# Nanobody substitutions against an HPt domain-containing protein

The target was an HPt domain-containing protein from the TACK group.

Target sequence: MSLVSKKETEEFLETLFRNRLTEAERILQQLTEKYPEDSRYLHALRGIYLSYVGEDKDSLLHTIYTNEIHRKNIRKIAEHFKTLEGLLGLNDRFFQAWQTVLSLVDKLPEPQKIKPQQTSYT

Starting nanobody, numbered sequentially along the chain: QVQLVESGGGLVQAGGSLRLSCAASGNIDSIYIVGWYRQTPGSQRELVATILRDANTDAGNTNYVDSVKGRFTISGDNAKNTVYLQMSSLKPEDTAVYYCNLGLLDLEHARFERYWGQGTQVTVSS

Predicted starting complex, target first:
């Protein structure tokens, strides 16, 4: 079974965060056509696209990039996705997608649509 | 279903201290974020401090806006389901209504369920 890669995920997110919305949506469509059996992974990425475009302040994406939470806590959140994957559905690609997205936070550009709060880490 | 009860506001002279409390009722068995926000009339509600917590640990990483760093401390007590904001060296510009916000992370939807308190007034006289 062919699966969406971390590099393809990073390319999508980088395009989205640079506010190239039409191109980001085309990448999602191309991935959907390329990986027809990885629908749960693509469901997570499409959810990210929609929450970014819609400026969903309650989304996990928005909370991370407004710096409402300390970036050190991202690893703890990723561990909870991994734990839930093991409890609810082995190989559930939705939870694996979020583990991948959270692993990329330090590499991605700052998203143009999301304005960070000015905070001090402790 | 979570309900928040805020307390600890009041009138205090500049240089003084207050401790705000945000007590949560209901079950909290996941990752959650607690934030203190403040608002003056005619302005947007602004972030003051946050702490991300796990139901299984009392330790959590904190964030503060620059204007309160070194003067305010956010902390939690899981046994009491309570988060505190210790405010020291208070200034007249700290005068505001302070609100507590609790966000429960829903991993299946990658979203926070948000709950707000009704606010508590802090007034710092010169």

All structures and binding effects here were computed rather than measured, and they may be mistaken.

## Leu52Ile and Arg114Leu

The first candidate changed two binder residues. Leu52 in CDR2 had rested against target Asn73, while Arg114 in CDR3 had formed salt bridges with target Asp58 and Glu68 and a hydrogen bond with Thr63.

Predicted affinity fell sharply from the starting design, which remained the incumbent. No reliable pose emerged. Losing the charge was a plausible cause, although the substitutions were not separated.

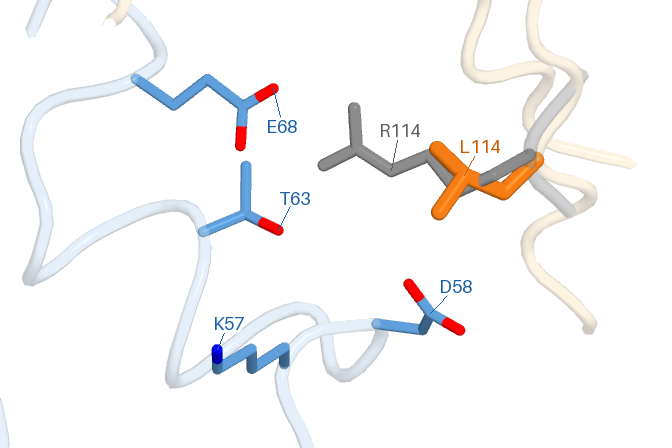
Arg114Leu overlaid on the incumbent's pose near Asp58, Thr63 and Glu68, with the old side chain gray, the new one orange and target residues blue. Each close-up shows one of several predicted models, with close polar atoms joined by dashes; some don't hold up in repeat predictions, and the text doesn't count them.

## Arg114Thr

This candidate changed only binder Arg114, the partner of target Asp58, Thr63 and Glu68.

The calculation strongly disfavored it, and the complex could not be modelled with confidence. Threonine can form hydrogen bonds, but it probably lacked the reach and charge to engage the acidic side chains.

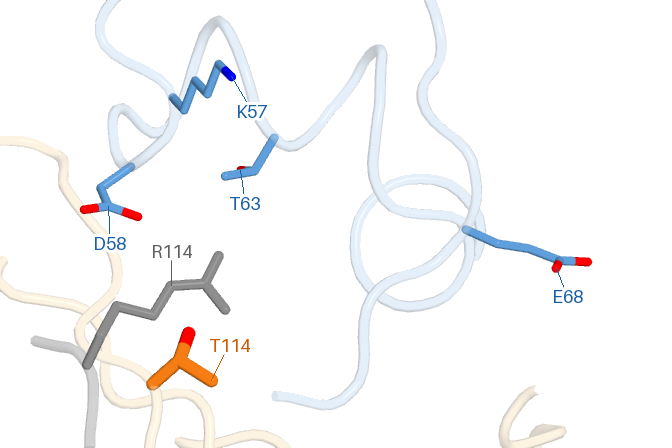
Arg114Thr beside target Lys57, Asp58, Thr63 and Glu68.

## Gly103Ala and Ala110Gly

Both substitutions lay in CDR3. Gly103 had no persistent target contact, whereas Ala110 had shared a backbone hydrogen bond with target Leu60 and packed against Trp98.

Predicted binding was reduced. Gly110 kept the backbone bond but lost Trp98, Ala103 made no lasting contact, and binder Ile33 lost target Glu68. Removing a methyl group from the tryptophan's surface may have been costly, but Ala103 could also have contributed.

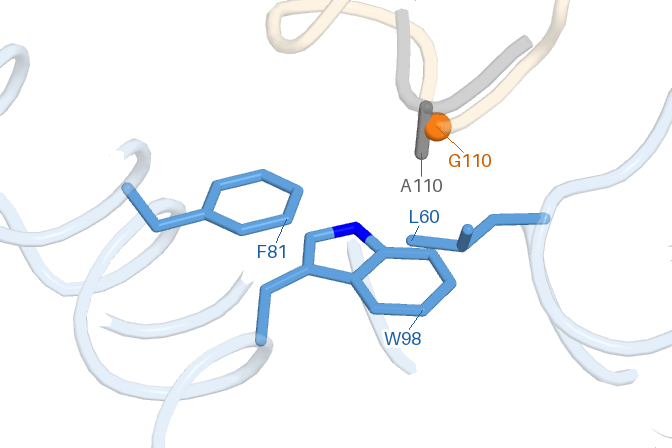
Ala110Gly with target Leu60, Phe81 and Trp98.

## Arg114His

Histidine replaced the binder arginine that linked target Asp58, Glu68 and Thr63.

A large drop in predicted affinity followed. His114 merely lay against Asp58, and the pose shifted. Binder Ile33 and Tyr37 lost target Glu68 and binder Leu47 lost target Gln117, while new packing appeared on target Ser59 and Tyr121. Shorter and mostly neutral, histidine apparently could not replace the salt bridges.

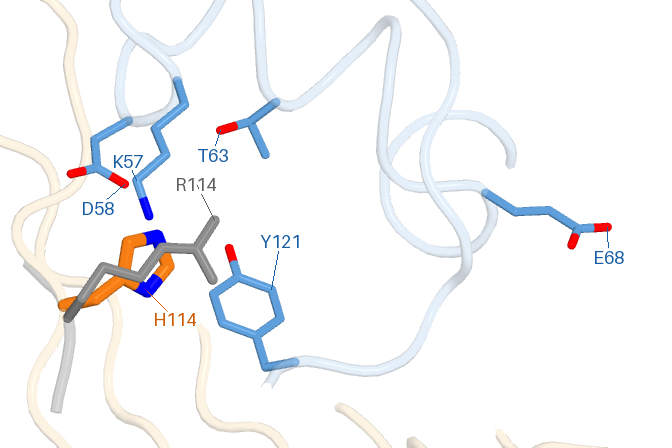
Arg114His among target Asp58, Thr63, Glu68 and Tyr121.

## Ile33Gly and Thr57Leu

Ile33 in the binder's CDR1 had packed against target Glu68 and Ile69. Thr57 in CDR2 had no regular partner on the target.

Predicted binding was greatly reduced, and the nanobody's placement became uncertain. Glycine may have left a gap over Ile69 or loosened CDR1, though an effect of Leu57 could not be excluded.

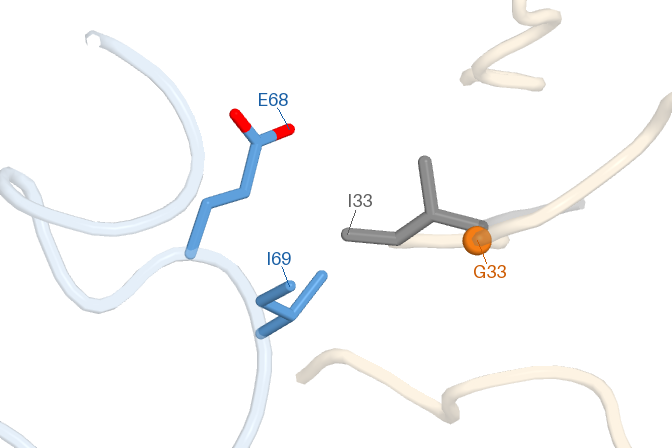
Ile33Gly overlaid on the incumbent's pose beside target Glu68 and Ile69.

## Leu107Thr

Leu107 in CDR3 had covered the helical target residues His80, Phe81 and Leu84.

Predicted binding was essentially unchanged, so the incumbent stayed. Thr107 retained Phe81 and Leu84 but not His80. The binder's framework gained packing on target Ser120, Tyr121 and Thr122 and lost Gln117. A full leucine side chain seemed unnecessary here.

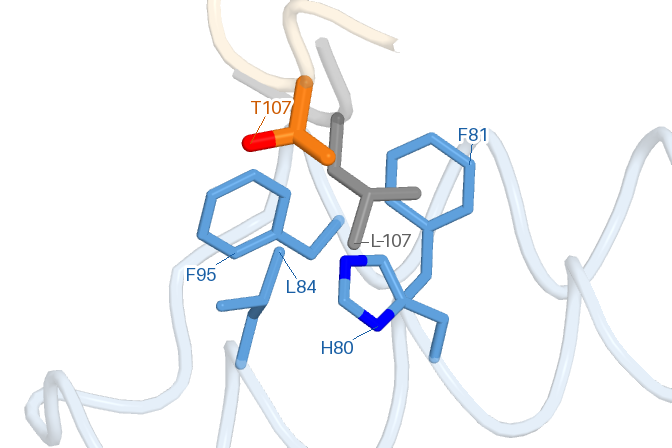
Leu107Thr facing target His80, Phe81 and Leu84.

## Ile33Leu

Binder Ile33, which sat against target Glu68 and Ile69, was exchanged for its isomer.

Predicted affinity rose, and this candidate became the incumbent. Leu33 touched the same residues. In the framework, Tyr37 gained packing on target Tyr121, Gln44 packed against and hydrogen-bonded to target Ser120, and Leu47 lost target Gln117. Leucine's different branching may have seated the binder better while preserving hydrophobic cover.

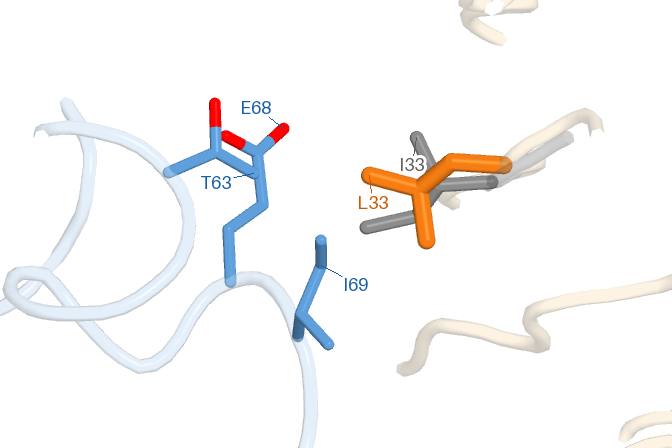
Ile33Leu near target Thr63, Glu68 and Ile69.

## Ala110Thr and Phe112Tyr

Two CDR3 side chains were enlarged. Ala110 had touched target Trp98 and bonded to the Leu60 backbone. Phe112 had bonded to the target's Asp58 backbone and packed against Leu60, Thr63 and Ile69.

The pair was disfavored by the calculation. Those contacts all survived, Thr110 added target Phe94, and binder Leu47 reached target Asn67, but binder Glu108 lost target Phe95. Either new hydroxyl might have been poorly suited to its largely nonpolar surroundings.

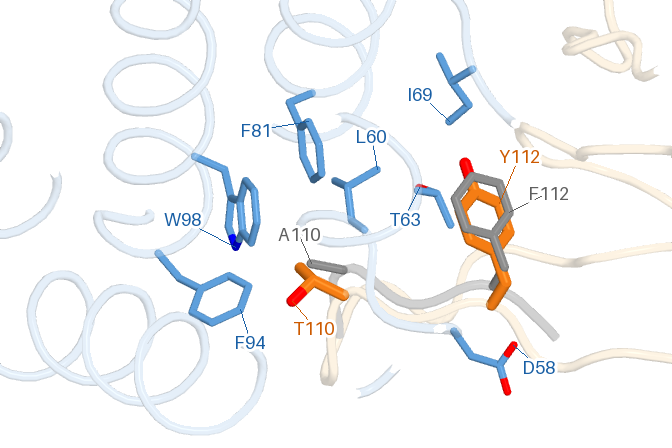
Ala110Thr and Phe112Tyr with target Asp58, Leu60, Ile69, Phe94 and Trp98.

## Glu108Ile

Glu108 in CDR3 had leaned on target Phe95.

With isoleucine there, predicted affinity fell. Ile108 only grazed target Leu84, Leu88, Phe94 and Phe95. Although these neighbors were hydrophobic, the branched side chain apparently did not pack closely enough to make up for the glutamate.

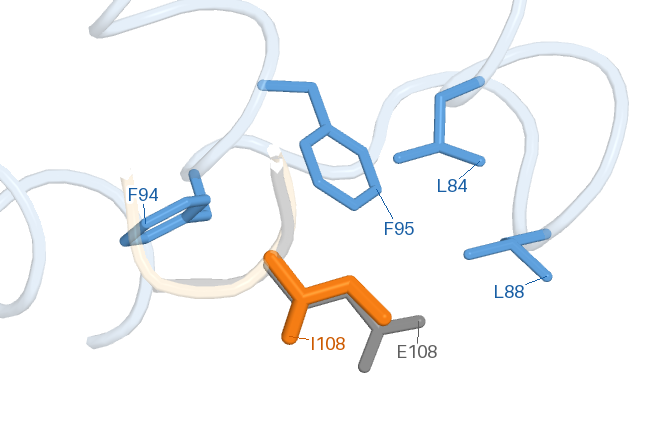
Glu108Ile near target Leu84, Leu88, Phe94 and Phe95.

## Asp29Ser and Ser30Gly

These adjacent CDR1 residues had made no sustained contact with the target.

Predicted binding was improved, and both substitutions passed into the new incumbent. Neither new residue engaged the target, so contacts did not explain the gain. Altered loop flexibility or the removal of a negative charge might have helped, but neither substitution was tested alone.

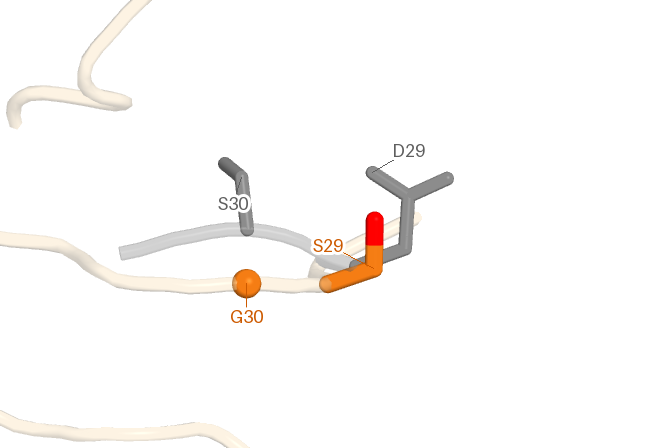
Asp29Ser and Ser30Gly, with no target residue close enough to be drawn.

## Leu33Tyr

An aromatic ring replaced binder Leu33, which had packed against target Glu68 and Ile69.

Predicted affinity fell steeply. Tyr33 lost Ile69 and hardly met Glu68. Binder Tyr37 and Gln44 lost target Tyr121 and Ser120, respectively, although binder Val65 and Arg111 gained packing. Tyrosine was probably too bulky for a site that accommodated isoleucine and leucine.

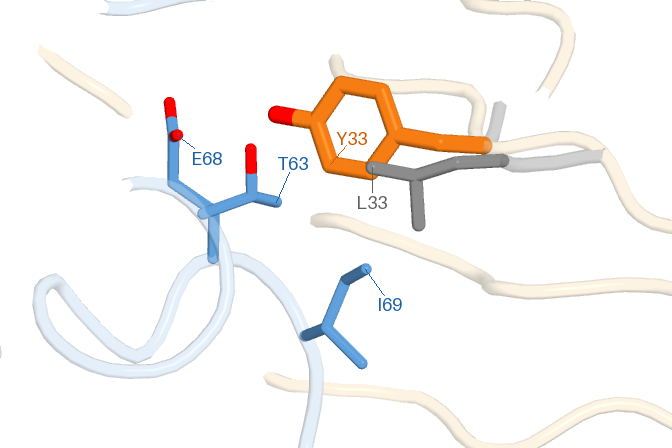
Leu33Tyr beside target Thr63, Glu68 and Ile69.

## Leu107Pro

Proline was placed in CDR3 where Leu107 had contacted target His80, Phe81 and Leu84.

The calculation favored this candidate, making it the incumbent. Pro107 touched only Leu84, and binder Arg111 gained target Ser59. Binder Ile31 lost target Ile77, and the hydrogen bonds from binder Gln44 and Asp54 to target Ser120 and His80 disappeared. The thinner contacts offered little explanation, but proline may have held CDR3 in a suitable shape.

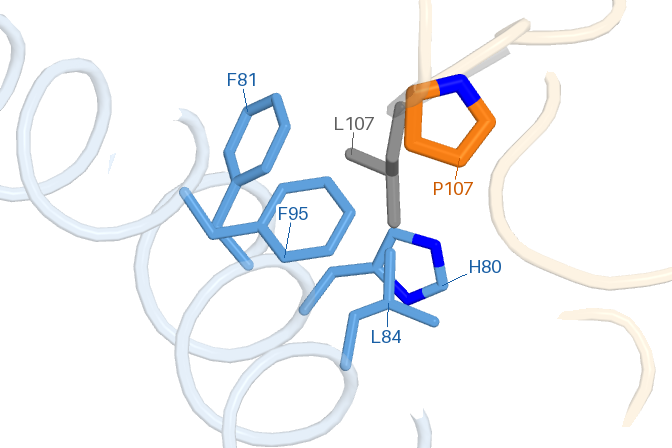
Leu107Pro with target His80, Phe81, Leu84 and Phe95.

## Ile31Leu and Gly103Ala

Ile31 in CDR1 had packed against target Lys76 and His80, while Gly103 in CDR3 still had no stable target contact.

The calculation showed no clear preference, and neither substitution was retained. Leu31 kept both partners and added target Ile77, while Ala103 stayed unengaged. Binder Leu105 and Arg114 gained packing on target Leu60 and Tyr121, respectively, and binder Arg111 lost target Ser59. Both substitutions appeared tolerable, unless their effects cancelled.

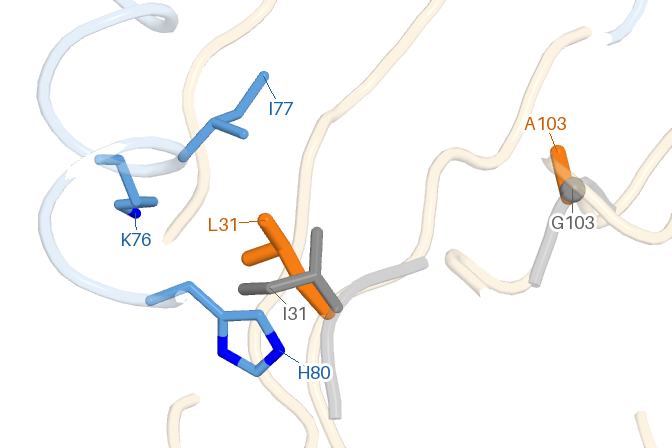
Ile31Leu and Gly103Ala, shown with target Lys76, Ile77 and His80.

## Arg114Leu

In this incumbent, binder Arg114 formed salt bridges with target Asp58 and Glu68 and a hydrogen bond with Tyr121. Leucine was now introduced alone.

Predicted binding was severely reduced, with no dependable pose. The substitution was therefore damaging without Leu52Ile, presumably because a nonpolar side chain left the carboxylates without their positive partner.

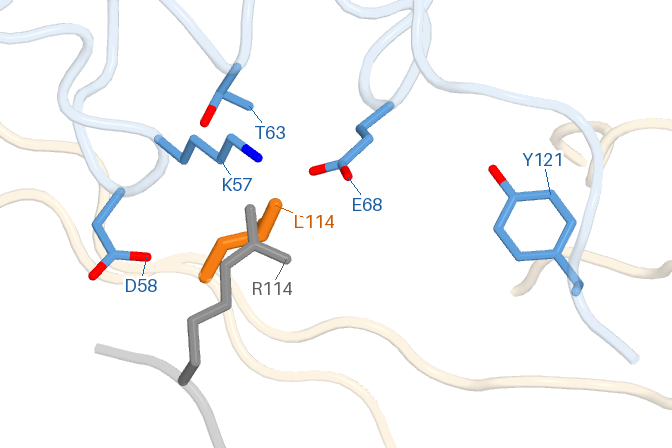
Arg114Leu near target Asp58, Thr63, Glu68 and Tyr121.

## Ala110Ser and Arg114Gly

Binder Ala110 had packed against target Leu60 and Trp98 and bonded to the Leu60 backbone. Binder Arg114 had engaged target Asp58, Glu68 and Tyr121.

This candidate was heavily disfavored by the calculation, and its binding geometry was unresolved. Losing the arginine could have accounted for that, so little could be learned about serine at 110.

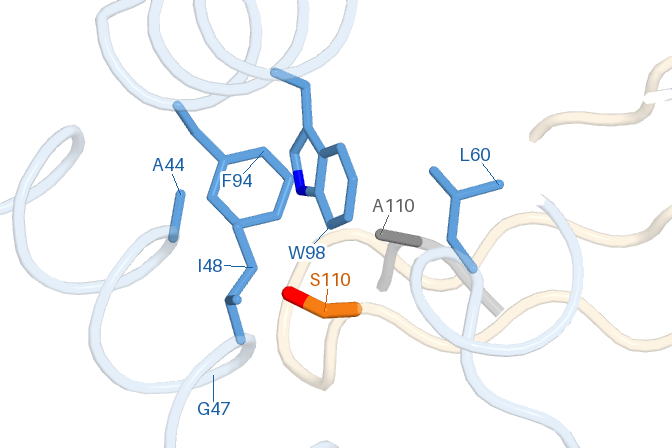
Ala110Ser among target Leu60, Phe94 and Trp98.

## Ile31Gln

A polar side chain replaced binder Ile31, which had rested on target Lys76 and His80.

Predicted affinity dropped markedly. Gln31 kept His80 and hydrogen-bonded to the Lys76 backbone. Framework residues Tyr37, Gln44 and Arg45 lost contacts with target Ser120 or Tyr121, while binder Tyr64 and Lys69 picked up Ser120. The new bond probably did not repay the loss of aliphatic packing that either isoleucine or leucine could supply.

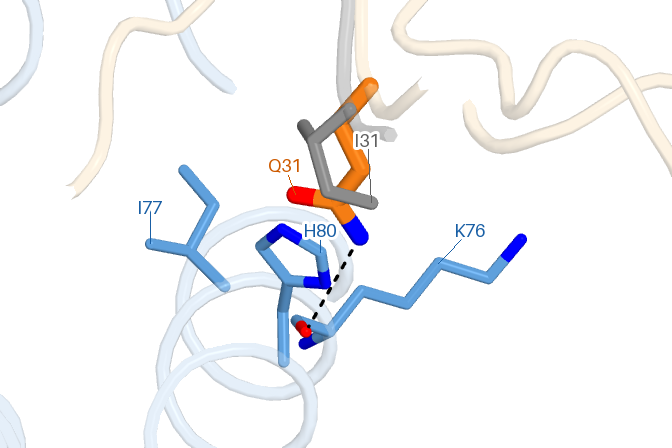
Ile31Gln against target Lys76, Ile77 and His80.

## Arg111Ile and Arg114Ser

Arg111 in CDR3 had formed salt bridges with target Asp56 and Asp58 and packed against Asp58 and Ser59. Binder Arg114 had paired with target Asp58 and Glu68 and bonded to Tyr121.

Predicted binding was reduced by a wide margin, and no trustworthy pose was found. The acidic patch had lost both arginine partners, a likely cause, but the separate importance of Arg111 remained unknown.

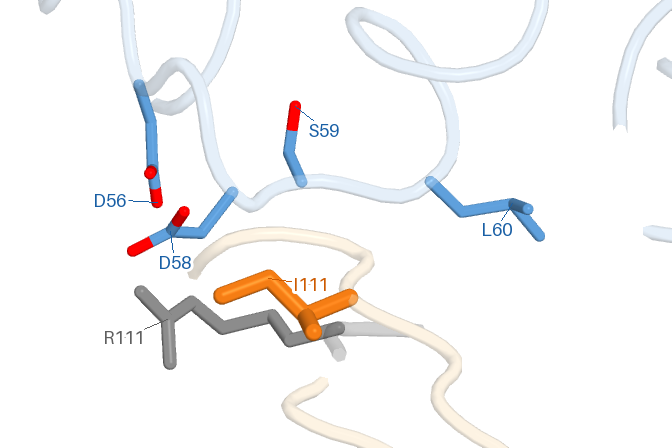
Arg111Ile beside target Asp56, Asp58, Ser59 and Leu60.

## The final design and the target's preferences

The best design carried Asp29Ser, Ser30Gly, Ile33Leu and Leu107Pro. Its predicted binding was greatly improved over the start, and its interface was modelled with confidence.

Final sequence: QVQLVESGGGLVQAGGSLRLSCAASGNISGIYLVGWYRQTPGSQRELVATILRDANTDAGNTNYVDSVKGRFTISGDNAKNTVYLQMSSLKPEDTAVYYCNLGLLDPEHARFERYWGQGTQVTVSS

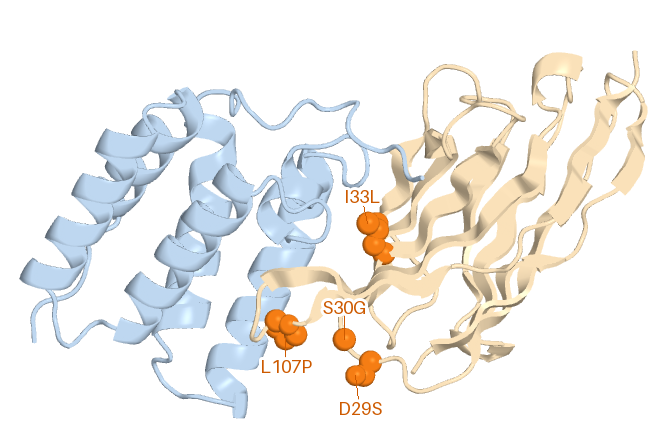
The final complex, with the target pale blue, the binder pale orange and side chains that differ from the start as orange spheres.

Above all, the predictions favored a long, positive side chain at binder position 114, facing target Asp58 and Glu68. Every candidate lacking that arginine fared far worse. Binder Arg111 extended the charge pairing to target Asp56, though it was never changed alone.

Nearby, binder Ala110 and Phe112 made backbone bonds to target Leu60 and Asp58 and covered Leu60, Ile69 and Trp98. Candidates altering them were disfavored, always with another substitution present. Glutamate was preferred to isoleucine at binder position 108, and in the final model it formed a salt bridge with target Arg40.

In CDR1, the calculation favored medium-sized aliphatic side chains: leucine at 33 against target Ile69, and isoleucine or leucine at 31 against target Lys76 and His80. It argued against tyrosine at 33 and glutamine at 31. Proline at 107 and the Ser29–Gly30 pair were favored, possibly through loop shape.

Binder Tyr37, Thr50, Asn61 and Asn63 supplied hydrogen bonds to target Asn67, Glu68 and Asn73, but were never varied. Framework contacts with the target's tail around Ser120 and Tyr121 shifted between candidates and were a less dependable guide. Overall, the predictions favored preserving charge pairing and close nonpolar fit over simply adding contacts.